A tyrosine lies among the β-strands of the DUF3224 domain-containing protein from Alteromonadales, offering a partner both an aromatic face and a hydroxyl group. The site around it mixes methionines and leucines with polar side chains and accessible backbone. This protein is the target, and the binder is a helical miniprotein of 65 residues.

Target sequence: MTATGTFEVDLSPQKDEAAPVGRMLIDKTYQGDLVGKGIGQMISKRTDNGVAVYFAIEEFEGTLQGKSGTFTLLHNGKMSAEVQSLDITILEGSASGELTGLTGAMRIIQQDGKHSYELDFEL

Starting binder: SLSPKQLELLAQAKKDFDEEYGRVNALAKEAAKYGGKLARRLQDQLTFIWIFYFNRVFDIETAPQ

Computed backbone of the complex, before any changes:
């Protein structure tokens, strides 16, 4: 099954002088087949030679096609000369409520500054 | 308040972002007509460009003077 829609996203850098990598709070508002909030934390690093990674844990709360619950999204992104990938997956066992047992993967589509998603899922 | 050096670095970061995002966005719009792995890779690249612009801005604004 595939869920689609848009989201607004706000990234808020977090100051932490002891942290060896970048940290940001993620705040998303989902519209479409997902309706609700995504709150997460991101860590990231970019090297002088153009390799970049980011990892995030995002907690969703709201509805998926009218079913209420929560679930966790894991982000794993890498960019280099050879690799440009972003894997966003539902953490197995994280879903609650009417979404219990939810599994899947999300893709982000960005066009002209607009953010859209496609969630391929099983419930 | 930001120093003159920080303002200079922010202006450069914005310029670099506009150039890179604009180039890849045009390629992504063209690739979207055909779909496939190239279109996906360009979309993932746009997301990275956007995220790391925020990282670069934050690093400039919070750097030790």
């Amino acid at each position: 099954m595939t869920a689609t829609g848009t989201f607004e996203v706000d990234l808020s850098p977090q100051k932490d002088e002891a942290a060896p990598v970048g940290r940001m709070l993620i705040d998303k508002t989902y519209q479409g087949d997902l309706v609700g909030k995504g709150i997460g934390q991101m860590i990231s690093k970019r090297t002088d030679n153009g390799v970049a990674v980011y990892f995030a844990i995002e907690e969703f709360e709201g509805t998926l096609q009218g079913k209420s619950g929560t679930f966790t999204l894991l982000h794993n992104g890498k960019m280099s000369a050879e690799v440009q990938s972003l894997d966003i997956t539902i953490l197995e066992g994280s879903a609650s409520g009417e979404l219990t047992g939810l599994t899947g993967a999300m893709r982000i589509i960005q066009q002209d500054g607009k953010h859209s998603y496609e969630l391929d899922f099983e419930l | 308040s930001l120093s003159p050096k920080q303002l200079e670095l922010l202006a450069q970061a914005k310029k670099d972002f506009d150039e890179e995002y604009g180039r890849v966005n045009a390629l992504a719009k063209e690739a979207a007509k055909y779909g496939g792995k190239l279109a996906r890779r360009l979309q993932d690249q746009l997301t990275f460009i956007w995220i790391f612009y925020f990282n670069r801005v934050f690093d400039i604004e919070t750097a030790p003077q």

All structures and changes in binding described here are computed predictions, with no laboratory measurement behind them.

The binder lays its second helix across the target's strands, while its first helix reaches target Q110, Q111 and D112. Each variant is made from the baseline, the best design so far, and compared with it.

## Variant 1: position 44

Once D44→V is in the sequence, predicted affinity is much higher. Binder D44, on the second helix, rests against target S85 and L86 and hydrogen-bonds to the L86 backbone. Valine gives up that bond but extends the packing to target Q84, while binder T47 loses touch with L86. The likely lesson is that this patch suits a compact nonpolar group better than a carboxylate, which is costly to strip of water. The variant becomes the baseline.

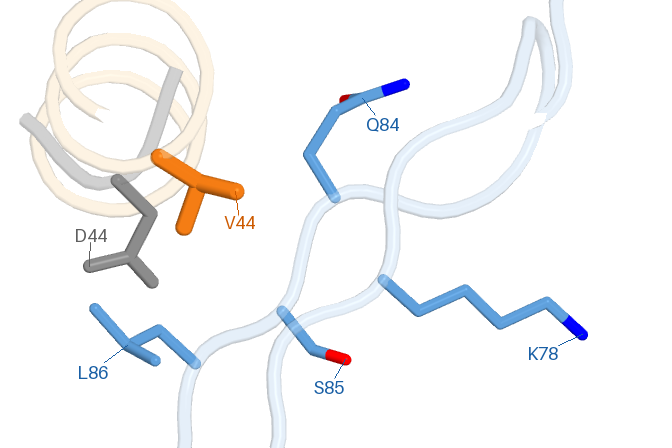
D44→V beside target Q84, S85 and L86, with the old side chain in gray, the new one in orange and target residues in blue. Only one of the repeated predictions is pictured each time, with dashes for its possible hydrogen bonds; the description keeps to bonds found in a majority of the models.

## Variant 2: positions 44 and 58

With V44→W/F58→Y, the binder's modelled hold on the target loosens sharply. Where valine fits against target Q84, S85 and L86, tryptophan only grazes Q84. Farther along the helix, tyrosine keeps the phenylalanine's contacts with target P13 and Q14 and bonds to the Q14 backbone, but leaves K15. Binder F48 also loses target A52. The indole may be too bulky for its patch, although the two mutations are not separated. Neither is kept.

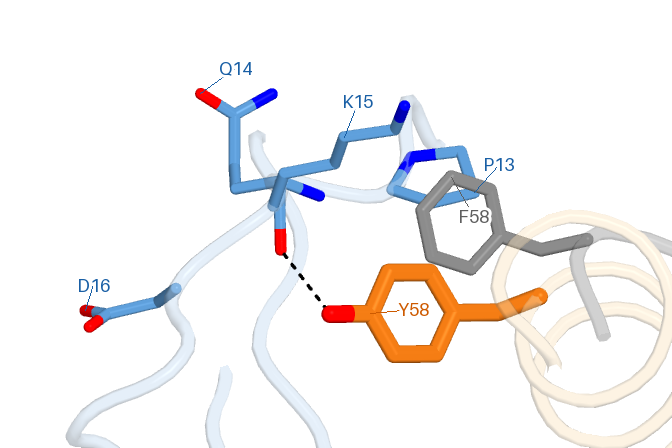
F58→Y with target P13, Q14, K15 and D16.

## Variant 3: positions 47 and 48

T47→W/F48→W is predicted to impair binding severely. Binder T47 touches target Y54, whereas W47 hydrogen-bonds to it and also reaches L86, I108 and H115. Binder W48 has the same target neighbours as F48: A52, V53, Y54, G77, K78 and M79. These seemingly richer contacts do not explain the loss, and the baseline stands.

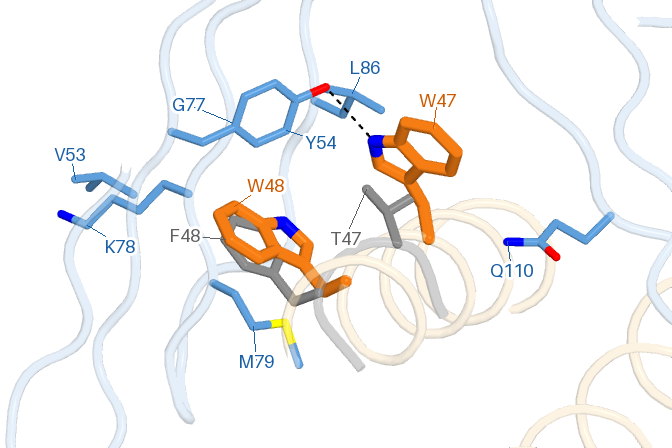
T47→W/F48→W among target Y54, G77, K78, M79 and L86.

## Variant 4: positions 48 and 54

The F48→Q/F54→I variant is expected to bind far less avidly than the baseline. Before the change, binder F48 occupies the pocket around target Y54 and M79, and binder F54 covers target L11 and M24. Afterwards the binder cannot be placed reliably, so its new contacts are unknown. Removing two aromatic rings plausibly costs too much nonpolar packing. Both mutations are dropped.

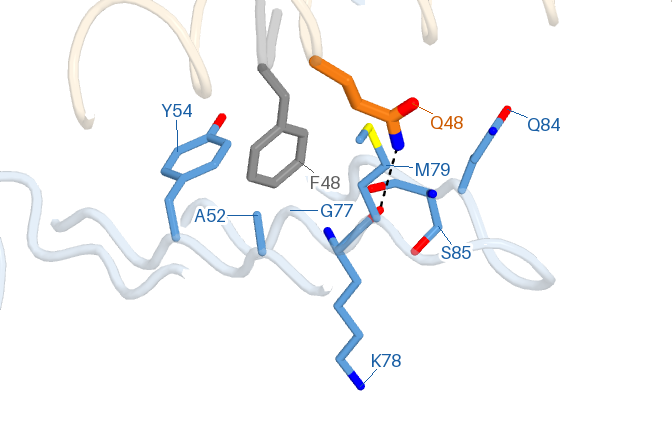
F48→Q with target A52, Y54, M79 and Q84.

## Variant 5: positions 50 and 54

Once W50→E/F54→K is in place, computed affinity is higher. Binder W50 lies against target V9, L11 and H115; glutamate trades that packing for hydrogen bonds to target Q110 and H115. Lysine retains the contact of binder F54 with target M24, presumably through its methylene groups, and gives up L11. Well-matched polar groups may serve this region better than large rings, but neither mutation can be credited alone. Both enter the baseline.

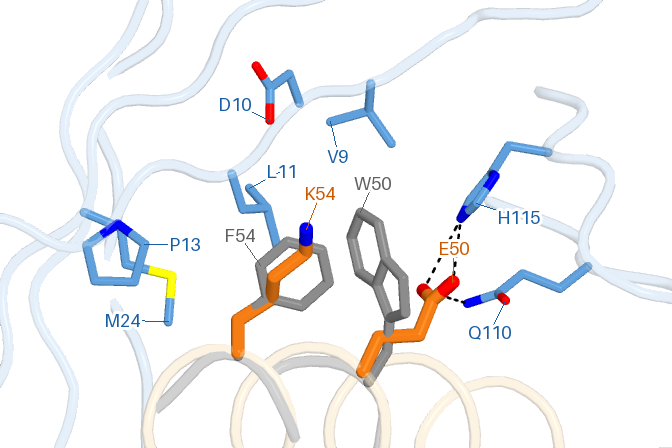
W50→E/F54→K near target V9, L11, M24, Q110 and H115.

## Variant 6: position 48

With F48→Q alone, the predicted hold on the target loosens greatly. Again, no dependable bound arrangement emerges. This time the loss belongs to a single mutation, which removes the ring lodged between target segments A52 to Y54 and G77 to M79. A flexible, polar amide is apparently a poor substitute for that flat hydrophobic surface. The baseline keeps F48.

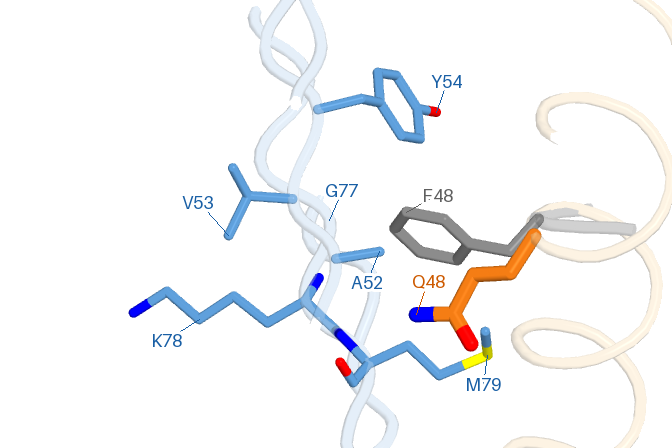
F48→Q, superimposed on the earlier design's pose, with target A52, Y54, G77 and M79.

## Variant 7: position 40

R40→K makes little or no difference to predicted binding. Binder R40, early in the second helix, leans on target R107, bringing two positive charges together. Lysine finds no lasting partner, and binder F52 picks up target M79. Lost packing and relieved repulsion may roughly cancel, or the contact may simply matter little. Arginine stays.

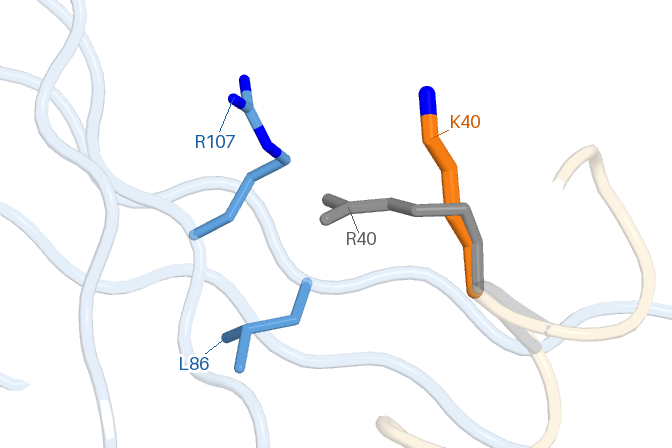
R40→K near target L86 and R107.

## Variant 8: positions 54 and 58

The K54→S/F58→I variant is predicted to bind less avidly than the baseline. Serine preserves the lysine's contact with target M24 and adds L11. Isoleucine, however, meets only target P13, where phenylalanine spans P13, Q14 and K15. Reduced coverage of that stretch is a possible cause, and a hydrogen bond gained between binder N55 and target S44 does not rescue the pair. The baseline is unchanged.

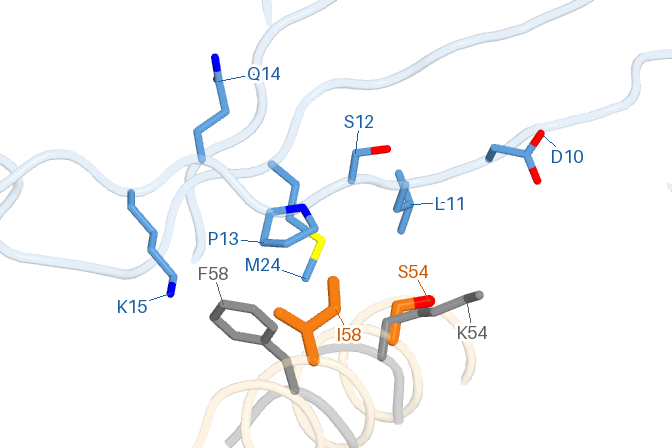
K54→S/F58→I with target L11, P13, Q14, K15 and M24.

## Variant 9: positions 44, 47 and 55

Once V44→I/T47→V/N55→Q is in the sequence, affinity is expected to be higher. Isoleucine keeps target Q84, S85 and L86 as neighbours and brings an extra carbon. Binder T47, which in this baseline hydrogen-bonds to target Q110, gives way to a valine nestled against target L86 and I108. Glutamine, like the asparagine it replaces, rests on target M24.

Binder positions 44 and 47 are about one helical turn apart, so the gain may come from a more continuous nonpolar surface over target L86. The individual shares are unknown, and all three mutations are carried forward.

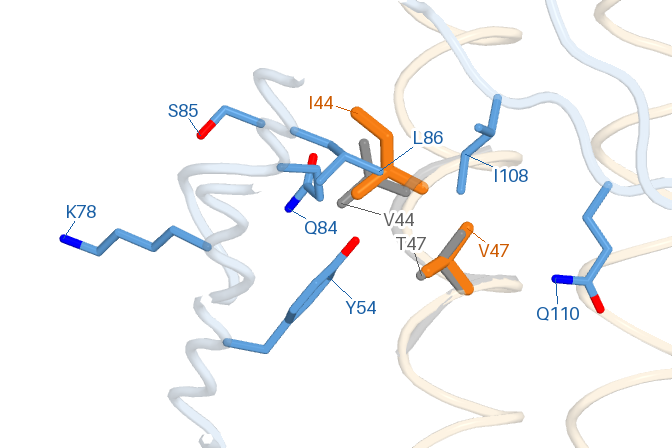
V44→I/T47→V beside target Q84, S85, L86, I108 and Q110.

## Variant 10: positions 44, 48 and 50

With I44→M/F48→Y/E50→H, the computed hold loosens. Methionine touches the same residues as isoleucine. Tyrosine bonds to the backbone of target K78 and S85 but loses the phenylalanine's packing with A52 and V53. Histidine forfeits the glutamate's hydrogen bonds to target Q110 and H115 and merely brushes the surface. Either loss could contribute, as could the different shape of methionine. None of the mutations is retained.

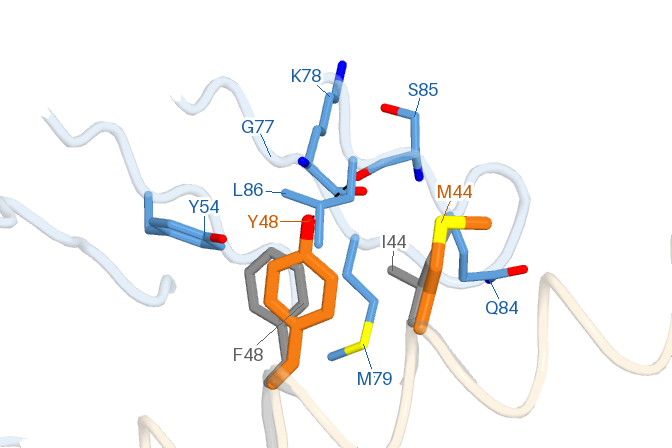
I44→M/F48→Y among target Y54, K78, M79, S85 and L86.

## Variant 11: positions 45, 55 and 58

Q45→K/Q55→E/F58→Y is expected to impair binding. Lysine maintains the contact of binder Q45 with target M79. Glutamate stays on target M24 and adds a hydrogen bond to target S44 and a salt bridge to target R46. Tyrosine keeps the phenylalanine's packing and bonds to the target K15 backbone. Meanwhile, binder F52 loses target S44 and K45. The new polar bonds may fail to repay that loss and their own cost in desolvation. The baseline remains.

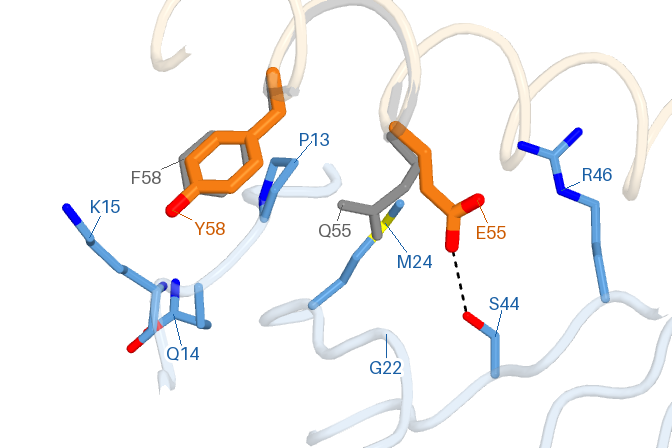
Q55→E/F58→Y with target P13, K15, M24, S44 and R46.

## Variant 12: positions 21, 40 and 48

The Y21→F/R40→K/F48→L variant is modelled as binding far less avidly than the baseline. On the first helix, removing the hydroxyl of binder Y21 ends its hydrogen bonds to target Q110 and G113, and binder N25 also lets go of target D112. Lysine exchanges the arginine's bond to the target I108 backbone for a salt bridge with E118, while lying near positively charged R107. Leucine keeps target Y54 and M79 and reaches Q84, but leaves the rest of the pocket. An underfilled pocket and a weakened first helix are both plausible causes, and the variant is set aside.

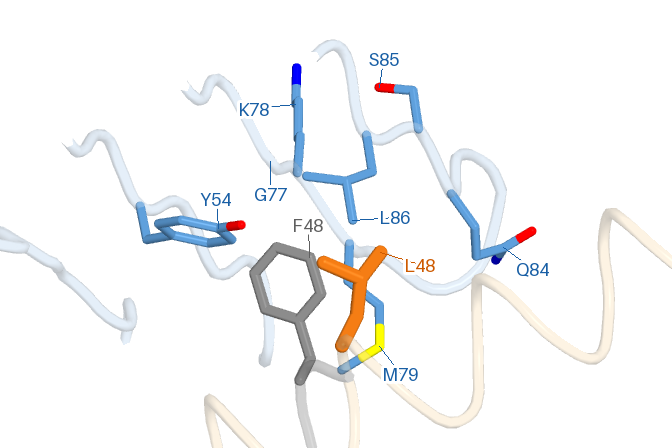
F48→L with target Y54, G77, K78, M79 and Q84.

## Variant 13: positions 29, 40 and 47

Once K29→Y/R40→M/V47→S is introduced, predicted affinity is lower. Tyrosine still touches target Q111 but cannot reproduce the salt bridge from binder K29 to target D112. Methionine keeps neither of the arginine's contacts, with target R107 and I108. Serine only skims target L86 and Q110, where valine sits against L86 and I108. Each mutation removes an interaction, so the penalty may be shared. None is adopted.

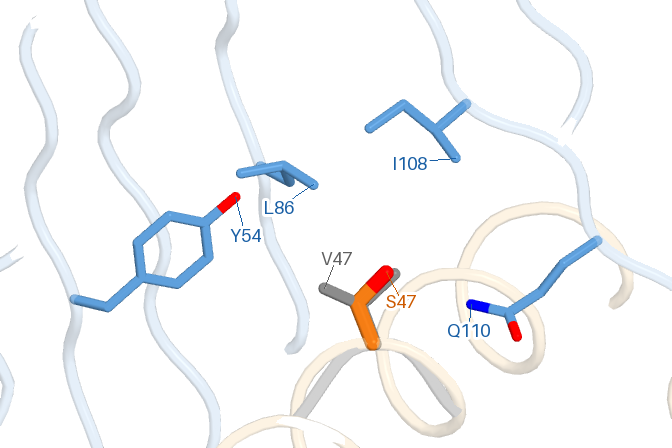
V47→S near target Y54, L86, I108 and Q110.

## Variant 14: positions 48 and 58

With F48→Y/F58→H, the modelled hold loosens markedly. Tyrosine stays in the pocket and bonds to the backbone of target G77 and K78, but no longer meets V53. Histidine retains target P13 and K15 and loses Q14. Both mutations make a phenyl ring more polar, which suggests that at least one of these sites prefers plain hydrophobic packing. The baseline keeps both phenylalanines.

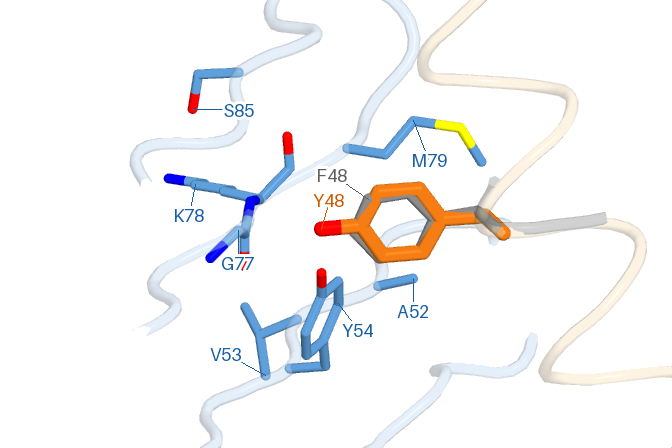
F48→Y among target A52, V53, Y54, G77 and K78.

## Variant 15: positions 21, 46 and 48

Y21→Q/L46→A/F48→Y is predicted to weaken binding. Binder Y21 and L46 both press against target Q110, which their replacements scarcely reach, and the hydrogen bonds of Y21 disappear. Binder Y48 again bonds to the backbone of target G77 and K78 while losing V53. Thinner packing around target Q110 may add to an imperfect fit in the pocket. The mutations are not kept.

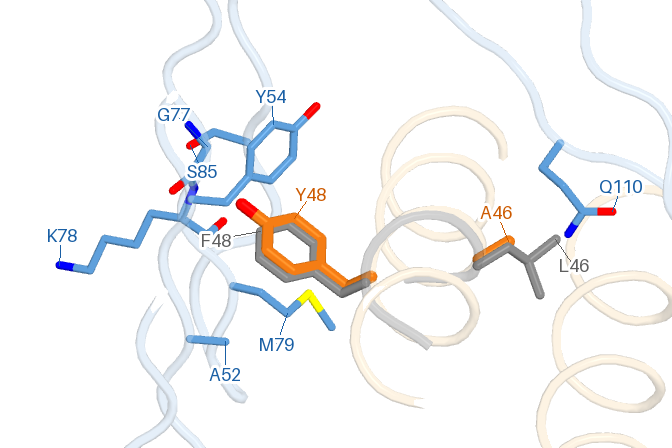
L46→A/F48→Y with target Y54, G77, K78 and Q110.

## Variant 16: position 44

The I44→L variant is expected to bind less avidly than the baseline. Leucine meets target Q84, S85 and L86 just as isoleucine does, but binder V47 loses target L86, and binder R40 no longer lies against target R107. Because the two side chains are isomers, shape is the likely cause: branching at the β-carbon, shared by valine and isoleucine, may seat this part of the helix better. Isoleucine stays.

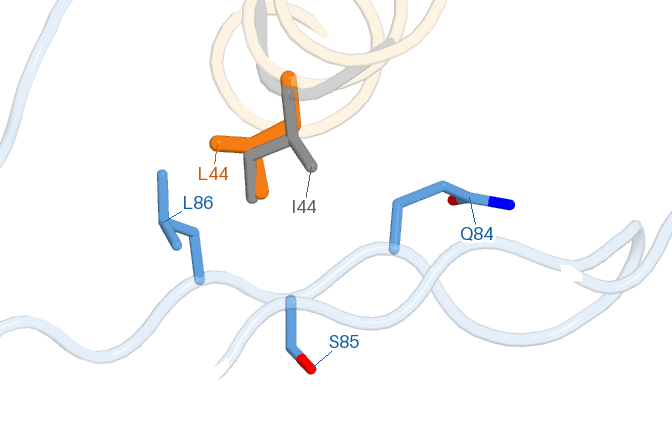
I44→L beside target Q84, S85 and L86.

## What the target asks of a binder

The best design overall is variant 9, which carries D44→I/T47→V/W50→E/F54→K/N55→Q relative to the start. It is predicted to bind far better than the starting binder, and its interface is modelled with confidence.

Final binder: SLSPKQLELLAQAKKDFDEEYGRVNALAKEAAKYGGKLARRLQIQLVFIEIFYKQRVFDIETAPQ

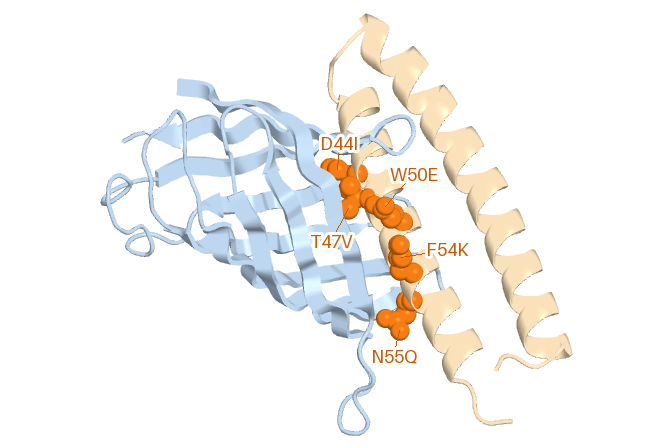
The whole final complex, with the target in pale blue, the binder in pale orange and side chains that differ from the start as orange spheres.

The predictions most clearly favor phenylalanine at binder position 48, in the pocket beside target Y54, and a β-branched hydrophobic residue at binder position 44, against target Q84 to L86. Single mutations support both preferences.

On evidence from combined mutations, they also favor binder V47 against target L86 and I108, binder E50 bonded to target Q110 and H115, and binder F58 across target P13 to K15. Binder positions 54 and 55 accept long polar side chains. On the first helix, Y21 and K29 appear worth keeping for their polar links to the target around Q110 and D112.

The changes to avoid are aspartate or leucine at binder position 44 and glutamine at 48. Less certainly, the same goes for tryptophan at 44 or 47 and the other tested replacements of F48 or F58. Added hydrogen bonds are a poor guide on their own: on this surface, the predictions tend to favor keeping the central nonpolar side chains closely fitted.